The target, V-type ATP synthase subunit F from a Candidatus Bathyarchaeota archaeon: MPGRIVVIADEETCTLFRLAGIGETYSVADPGEARRIVEQLEKGEDYILALVSERIASSMEGFEDLAVNLKMVTLIAFPDRRGAPTKATDTLREIVKRAIGFEVAV

The starting nanobody: DVQLVESGGGSVQAGGSLRLSCAASGKTYIIQRMGWFRQAPGKEREGVAAGITRVGITYYADSVKGRFTVSLDNAENTVYLQMNSLKPEDTALYYCAAARIAILGSLLPEHYDYWGQGTQVTVSS

The predicted pose of the binder on its target:
Amino acid sequence: MPGRIVVIADEETCTLFRLAGIGETYSVADPGEARRIVEQLEKGEDYILALVSERIASSMEGFEDLAVNLKMVTLIAFPDRRGAPTKATDTLREIVKRAIGFEVAV
Amino acid sequence: DVQLVESGGGSVQAGGSLRLSCAASGKTYIIQRMGWFRQAPGKEREGVAAGITRVGITYYADSVKGRFTVSLDNAENTVYLQMNSLKPEDTALYYCAAARIAILGSLLPEHYDYWGQGTQVTVSS
Repeated sequence: MPGRIVVIADEETCTLFRLAGIGETYSVADPGEARRIVEQLEKGEDYILALVSERIASSMEGFEDLAVNLKMVTLIAFPDRRGAPTKATDTLREIVKRAIGFEVAV
Repeated sequence: DVQLVESGGGSVQAGGSLRLSCAASGKTYIIQRMGWFRQAPGKEREGVAAGITRVGITYYADSVKGRFTVSLDNAENTVYLQMNSLKPEDTALYYCAAARIAILGSLLPEHYDYWGQGTQVTVSS
């Protein structure tokens, strides 16, 4: 049912997600590159849960409009340094558990 | 352009249960996250629980984990908060909130764009 989880972030963050069990990561330097990746993923046949670092998401013009209009990709920003509570790591662990062992309902 | 209306508040004895509901209306298609906050007298507003509307990912404050369950009904644009094993310290004005951006794990008020008027929950000893 759900297809897969991908991460779009800087390389350091992507490495942390790979260590946590999420192997499909896209290391990007800028929001334009991130947008192109999202648009390419949208053309596929799988449902994608795309975790985008908040730094990249906040710098992407039109992020809200993009998120609303996607059918195959669900964009979820995650805190990487913008005052995120320490509970962000617990949240990442929960997402990894769901990606590996459980379906996510839409 | 989005309106949130809470219901279900009331008074219960400690150990009791309540279920809060929040219905969204207006341009509901822009909502990517809905959640619950509370504010007790003399305290800052704090996040309680939230969920991402497109997927079944939910988050809880440590103080309510295992006791509260947030759920979303996307067809009805409604979020629920089931509160079990209520304690006097859960007494507060509970607010529904919604956001245009799905942000993982955030229970910070500044990450939410729309707010309801609140519904009172009172838990007596």

The site was a largely hydrophobic patch of target strands and flanking helices. In the binder's CDR3 loop, Ala102 and Leu104 formed backbone hydrogen bonds with target Ala77, while Arg100 made a salt bridge with target Glu64. CDR2 lay against target Leu49, Thr74 and Ile76, and CDR1 against Val68.

All structures and outcomes here were computed, so a candidate's standing reflects a prediction and no measured affinity. Residues are numbered sequentially along each chain, and the parent is the best design at each step.

## Candidate 1: positions 52, 59 and 108

The binder received leucine in place of Ile52, leucine in place of Tyr59 and arginine in place of Leu108. Only Ile52 had a steady contact, with target Ile76. The candidate came out far behind in the prediction, with no reliable binding pose. Altered packing on Ile76 was one possible cause, but the edits could not be separated.

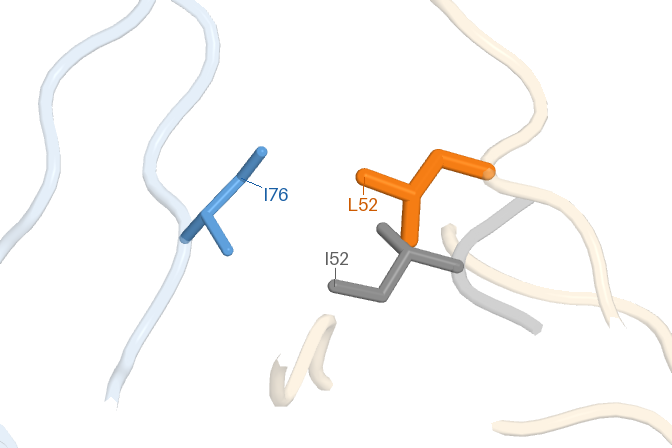
Leucine (orange) in place of binder Ile52 (gray), with target Ile76 (blue). Here and below, any dashes link polar atoms that lie close in one sampled model; only those that persist from model to model count as bonds in the text.

## Candidate 2: positions 29, 102 and 105

The edits were phenylalanine in place of Tyr29, threonine in place of Ala102 and arginine in place of Gly105. Tyr29 had touched target Val68, and Ala102 target Ile76 and Ala77, while Gly105 had no steady partner. The predicted effect was strongly negative, and the binder could not be placed with confidence. Added bulk may have disturbed CDR3's backbone pairing.

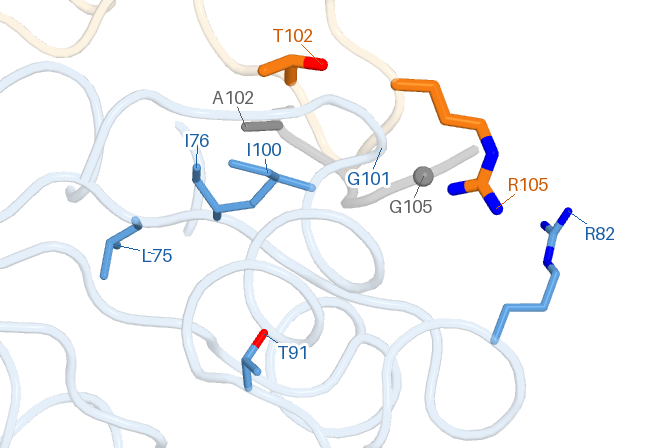
Arginine in place of Gly105 and threonine in place of Ala102, with target Leu75, Ile76, Arg82 and Thr91.

## Candidate 3: positions 54 and 58

Leucine in place of Arg54 came with valine in place of Thr58. Arg54 had hydrogen-bonded to the backbone of target Ala67 and Leu70, and Thr58 had grazed target Arg98. The prediction put this pair far behind, without a dependable pose. Leucine's side chain cannot donate hydrogen bonds, which may have contributed.

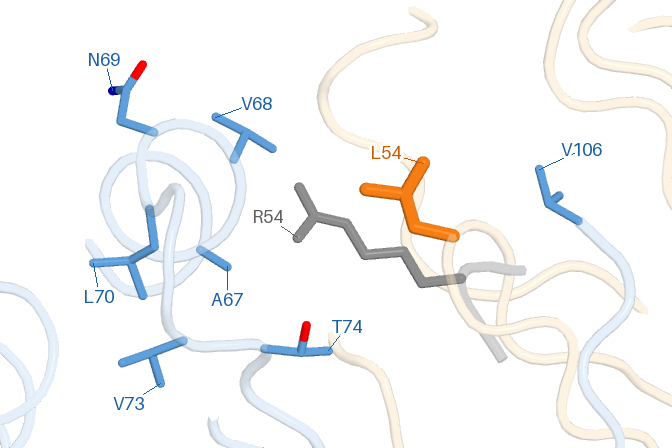
Leucine in place of Arg54, with target Ala67, Val68, Leu70 and Thr74.

## Candidate 4: positions 29 and 103

This candidate had phenylalanine in place of Tyr29, which had rested on target Val68, and tyrosine in place of Ile103, which had brushed target Ala77. It came out ahead in the prediction and became the parent. Phe29 kept the Val68 contact, and Tyr103 lay against target Glu54 and Ala77. The broader ring at 103 plausibly covered more surface, though neither edit was tested alone here.

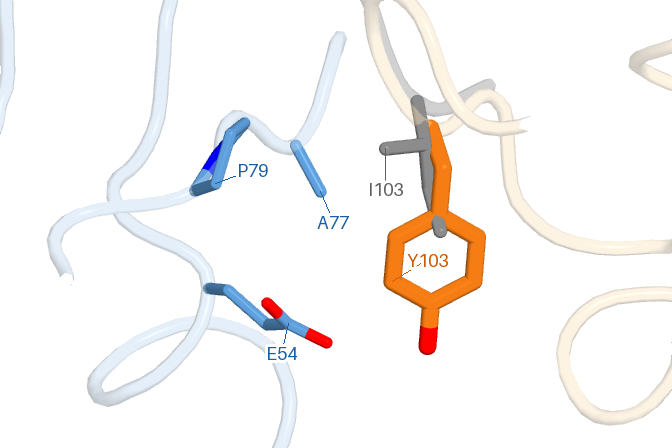
Tyrosine in place of Ile103, with target Glu54, Ala77 and Pro79.

## Candidate 5: position 104

The single edit was proline in place of Leu104, which had contacted target Ile76, Phe78 and Ile95 and bonded to the Ala77 backbone. The predicted effect was large and negative. No trustworthy pose emerged, probably because proline lacks the amide hydrogen used in strand pairing, as well as leucine's reach.

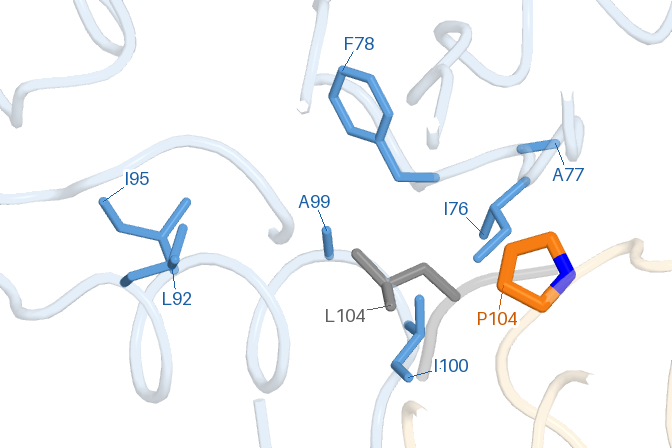
Proline in place of Leu104, with target Ile76, Ala77, Phe78 and Ile95.

## Candidate 6: positions 101, 108 and 111

The binder took valine in place of Ile101, serine in place of Leu108 and arginine in place of His111. Ile101 had touched target Phe63 and Glu64, Leu108 had no steady contact, and His111 had hydrogen-bonded to target Glu54. The predicted effect was positive, and all three edits were carried forward. Val101 kept only Glu64, Ser108 remained unengaged, and Arg111 formed a salt bridge with Glu54. That charge pair was a plausible but unisolated source of the gain.

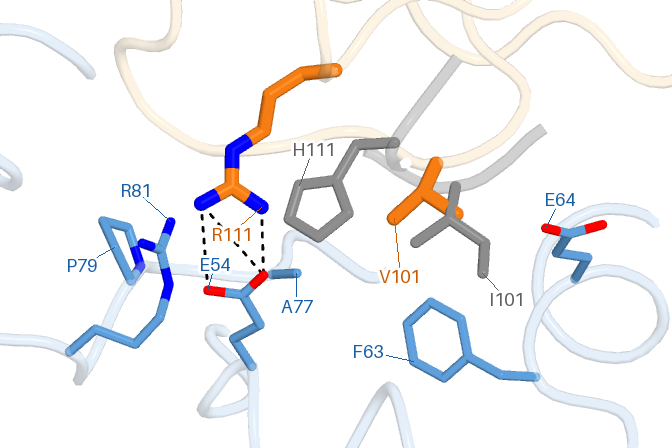
Valine in place of Ile101 and arginine in place of His111, with target Glu54, Phe63 and Glu64.

## Candidate 7: positions 100 and 104

Leucine in place of Arg100 accompanied isoleucine in place of Leu104. Arg100 had paired with target Glu64, and the Leu104 side chain had reached target Ile76, Phe78, Ile95 and Ala99. The candidate fell far behind in the prediction. Leu100 touched Glu64 without a salt bridge, while Ile104 kept only Ile76 and the backbone bond to target Ala77. Both losses probably mattered.

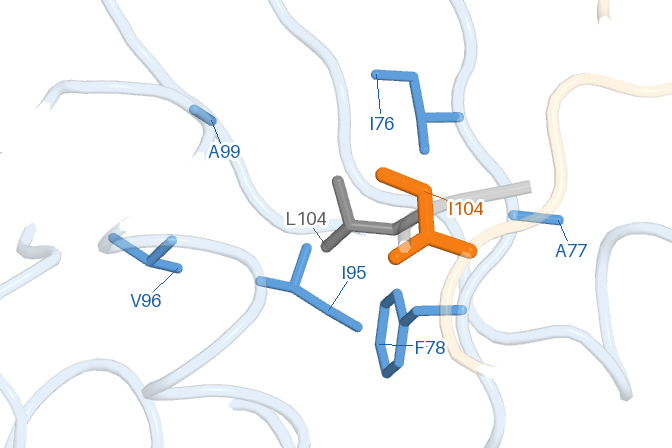
Isoleucine in place of Leu104, with target Ile76, Phe78, Ile95 and Ala99.

## Candidate 8: positions 29, 32 and 111

The edits were valine in place of Phe29, serine in place of Gln32 and lysine in place of Arg111. On the target, Phe29 had contacted Val68, Gln32 had grazed Ala67 and Val68, and Arg111 had paired with Glu54. The predicted effect was strongly negative. Lys111 kept the salt bridge, but both shortened CDR1 residues lost contact and the pose shifted, suggesting that CDR1 helped orient the binder.

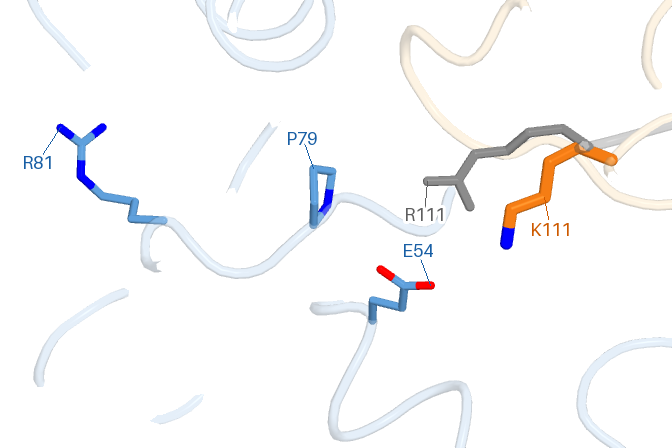
Lysine in place of Arg111, with target Glu54, Pro79 and Arg81.

## Candidate 9: positions 32 and 55

This candidate carried methionine in place of Gln32 and tryptophan in place of Val55. Gln32 had skimmed target Ala67 and Val68, and Val55 had sat against target Leu49 and Thr74. It came out far behind in the prediction, with no reliable pose. Tryptophan may have been too large for valine's space.

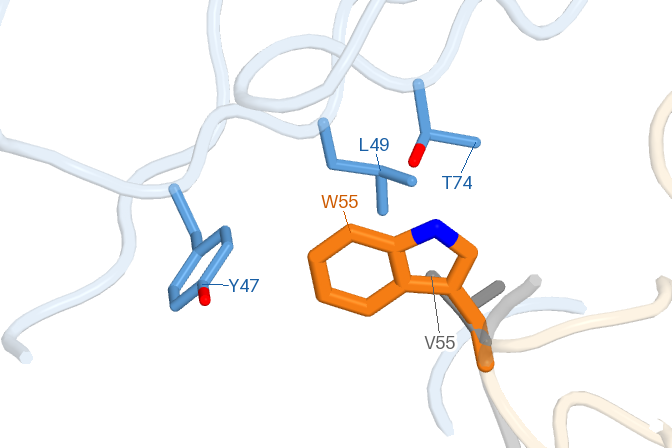
Tryptophan in place of Val55, laid onto the parent's pose, with target Tyr47, Leu49 and Thr74.

## Candidate 10: positions 103 and 104

Serine in place of Tyr103 came with methionine in place of Leu104. Tyr103 had covered target Glu54 and Ala77, and Leu104 the target's hydrophobic cluster around Ile76. The predicted effect was negative. Ser103 made only glancing contacts, and Met104 kept the backbone bond but lost target Phe78 and Ala99. Thinner packing was the likely reason.

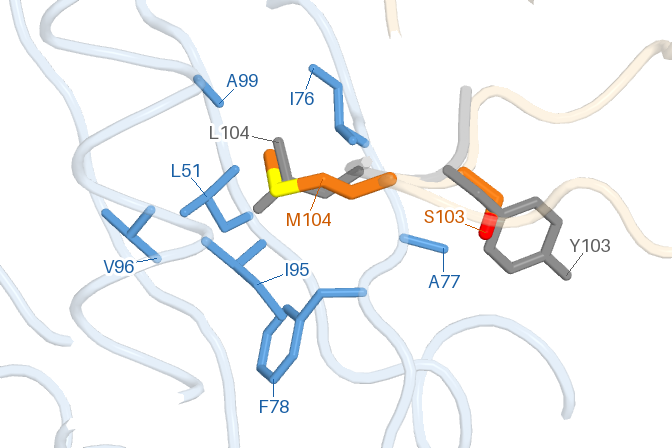
Methionine in place of Leu104 and serine in place of Tyr103, with target Ile76, Ala77, Phe78 and Ile95.

## Candidate 11: position 29

Tyrosine in place of Phe29 restored the starting residue against target Val68. The prediction was about level, and the parent kept phenylalanine. Either ring contacted Val68, so the hydroxyl seemed unimportant, which pointed to Tyr103 as the source of candidate 4's gain.

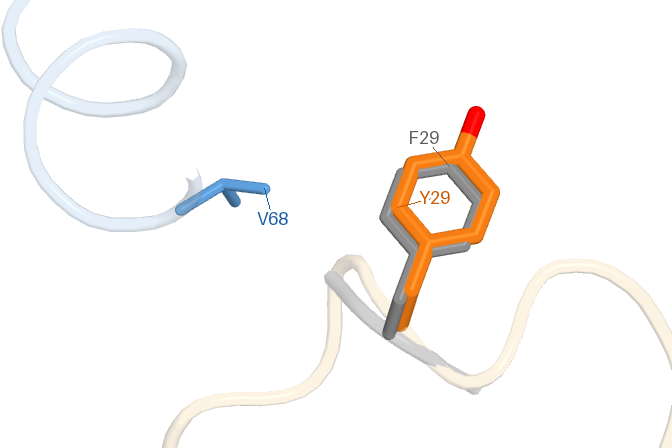
Tyrosine in place of Phe29, with target Val68.

## Candidate 12: position 32

The edit was leucine in place of Gln32, which had lightly touched target Ala67 and Val68. This candidate came out behind in the prediction. Leu32 settled against both, but binder Phe29 lost Val68, and binder Arg54 lost its contacts with target Val73 and Thr74. The new packing apparently came at its neighbors' expense.

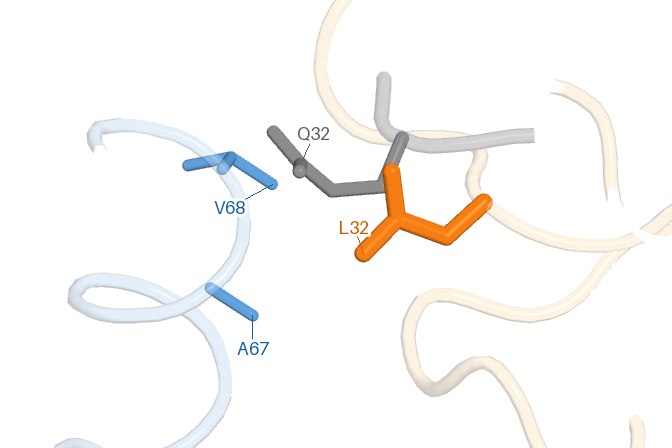
Leucine in place of Gln32, with target Ala67 and Val68.

## Candidate 13: position 100

Leucine in place of Arg100, the partner of target Glu64, was now the only edit. Its predicted effect was negative. Leu100 still touched Glu64, so the missing salt bridge was the likely cost. Candidate 7 had fallen further, implying an additional penalty from its Ile104.

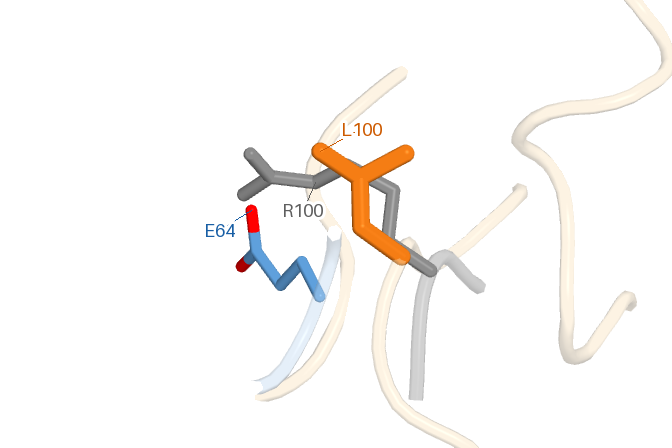
Leucine in place of Arg100, with target Glu64.

## Candidate 14: position 107

The binder received asparagine in place of Leu107, which had no steady target contact. It came out ahead in the prediction and became the parent. Asn107 had no steady contact either. Binder Leu104 gained a backbone hydrogen bond to target Arg98 but lost Phe78, while binder Tyr103 and Arg54 lost packing against target Glu54 and Thr74, respectively. These mixed changes did not clearly explain the gain.

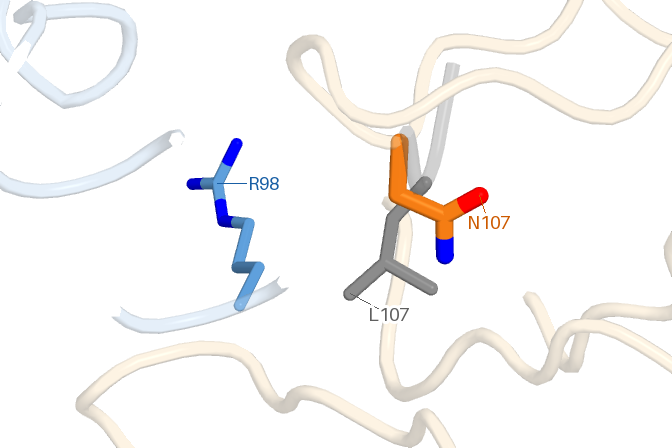
Asparagine in place of Leu107, with target Arg98.

## Candidate 15: position 100

Histidine in place of Arg100 changed the residue paired with target Glu64. The prediction placed it behind the parent. His100 touched and hydrogen-bonded to Glu64, but this mostly neutral side chain apparently could not substitute for a full positive charge.

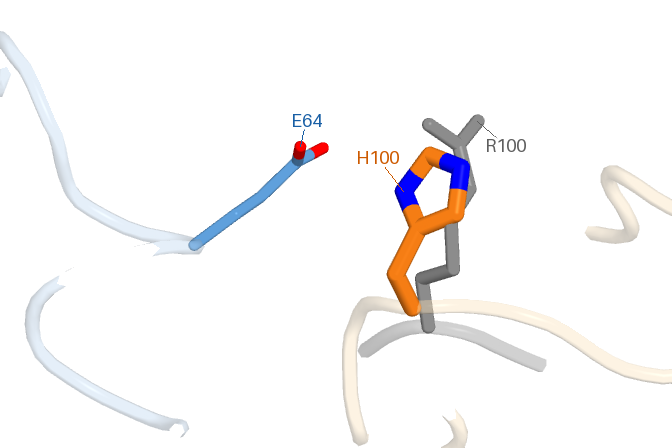
Histidine in place of Arg100, with target Glu64.

## Candidate 16: positions 30, 104 and 111

The edits were aspartate in place of Ile30, tyrosine in place of Leu104 and lysine in place of Arg111. On the target, Ile30 had grazed Val68, Leu104 had lain against Ile76, Ile95, Arg98 and Ala99, and Arg111 had paired with Glu54. The predicted effect was strongly negative. Asp30 and Lys111 preserved their predecessors' contacts. Tyr104 kept target Ile95 and the Ala77 bond but traded the rest for Thr91 and Glu94, suggesting that its ring fitted leucine's space poorly.

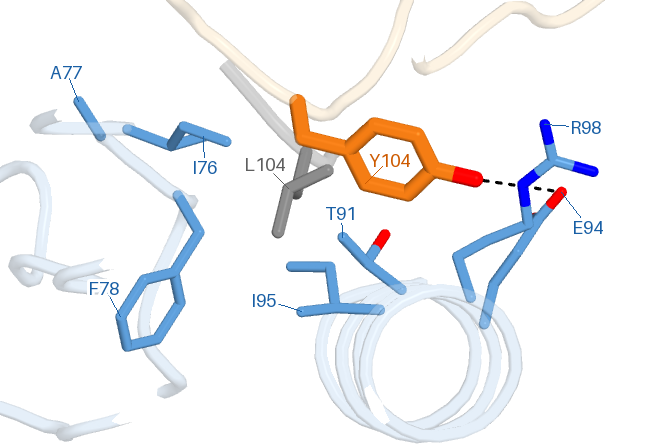
Tyrosine in place of Leu104, with target Ile76, Ala77, Thr91, Glu94 and Ile95.

## Candidate 17: positions 54, 100 and 101

This candidate combined methionine in place of Arg54, tyrosine in place of Arg100 and asparagine in place of Val101. Arg54 had bonded to the target backbone at Ala67 and Leu70, and the others had contacted target Glu64. It landed far behind in the prediction and could not be placed reliably. Removing both arginines probably cost two polar anchors.

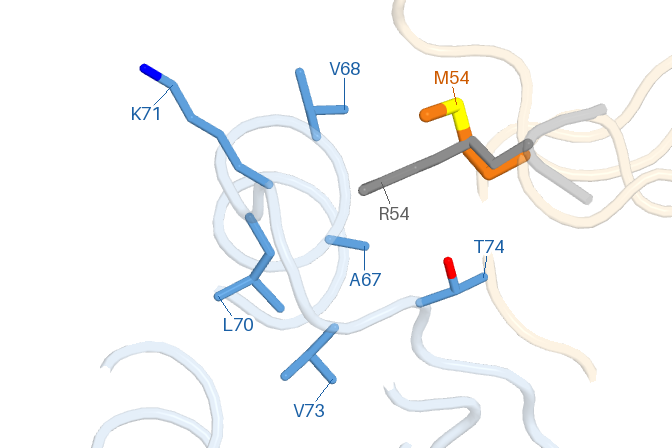
Methionine in place of Arg54, laid onto the parent's pose, with target Ala67, Leu70, Val73 and Thr74.

## Candidate 18: position 103

The sole edit was serine in place of Tyr103, whose ring had lain over target Ala77, Phe78 and Pro79. The predicted effect was negative. Ser103 only brushed target Glu54, Ile76 and Ala77, and was probably too small to cover this surface.

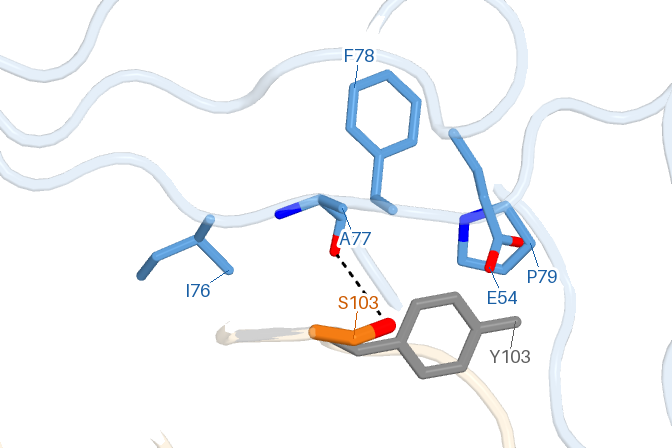
Serine in place of Tyr103, with target Glu54, Ala77, Phe78 and Pro79.

## The resulting design

Candidate 14 was the best overall: DVQLVESGGGSVQAGGSLRLSCAASGKTFIIQRMGWFRQAPGKEREGVAAGITRVGITYYADSVKGRFTVSLDNAENTVYLQMNSLKPEDTALYYCAAARVAYLGSNSPERYDYWGQGTQVTVSS

It carried Phe29, Val101, Tyr103, Asn107, Ser108 and Arg111, and came out far ahead of the start in the prediction, with a confidently modelled interface.

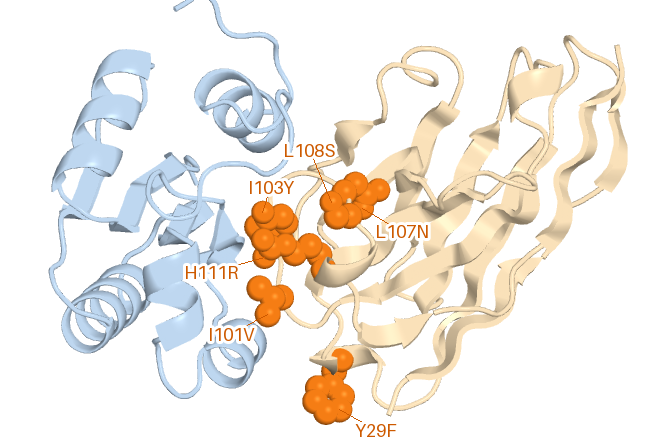
The final complex, with the target pale blue, the binder pale orange and side chains that differ from the start as orange spheres.

## What the predictions favored

The predictions favored a CDR3 whose backbone paired with target Ala77 through binder positions 102 and 104. Leucine suited the hydrophobic space at 104, and every candidate with proline, isoleucine, methionine or tyrosine there fell behind, although only proline was tested alone. Tyrosine at 103 did better than serine, and either phenylalanine or tyrosine at 29 served against target Val68.

Around that core, the preferred binder had three arginines: Arg100 paired with target Glu64, Arg111 with target Glu54, and Arg54 with the target backbone. Only Arg100 was supported by single edits. Asparagine was also favored over leucine at binder position 107, despite making no steady contact.

The predictions argued against removing the binder's charge at 100 or crowding CDR1 with leucine at 32. Less certainly, because the edits came in groups, they disfavored added bulk at 55, 102 and 105, a small residue at 29, and the loss of Ile52 or Arg54.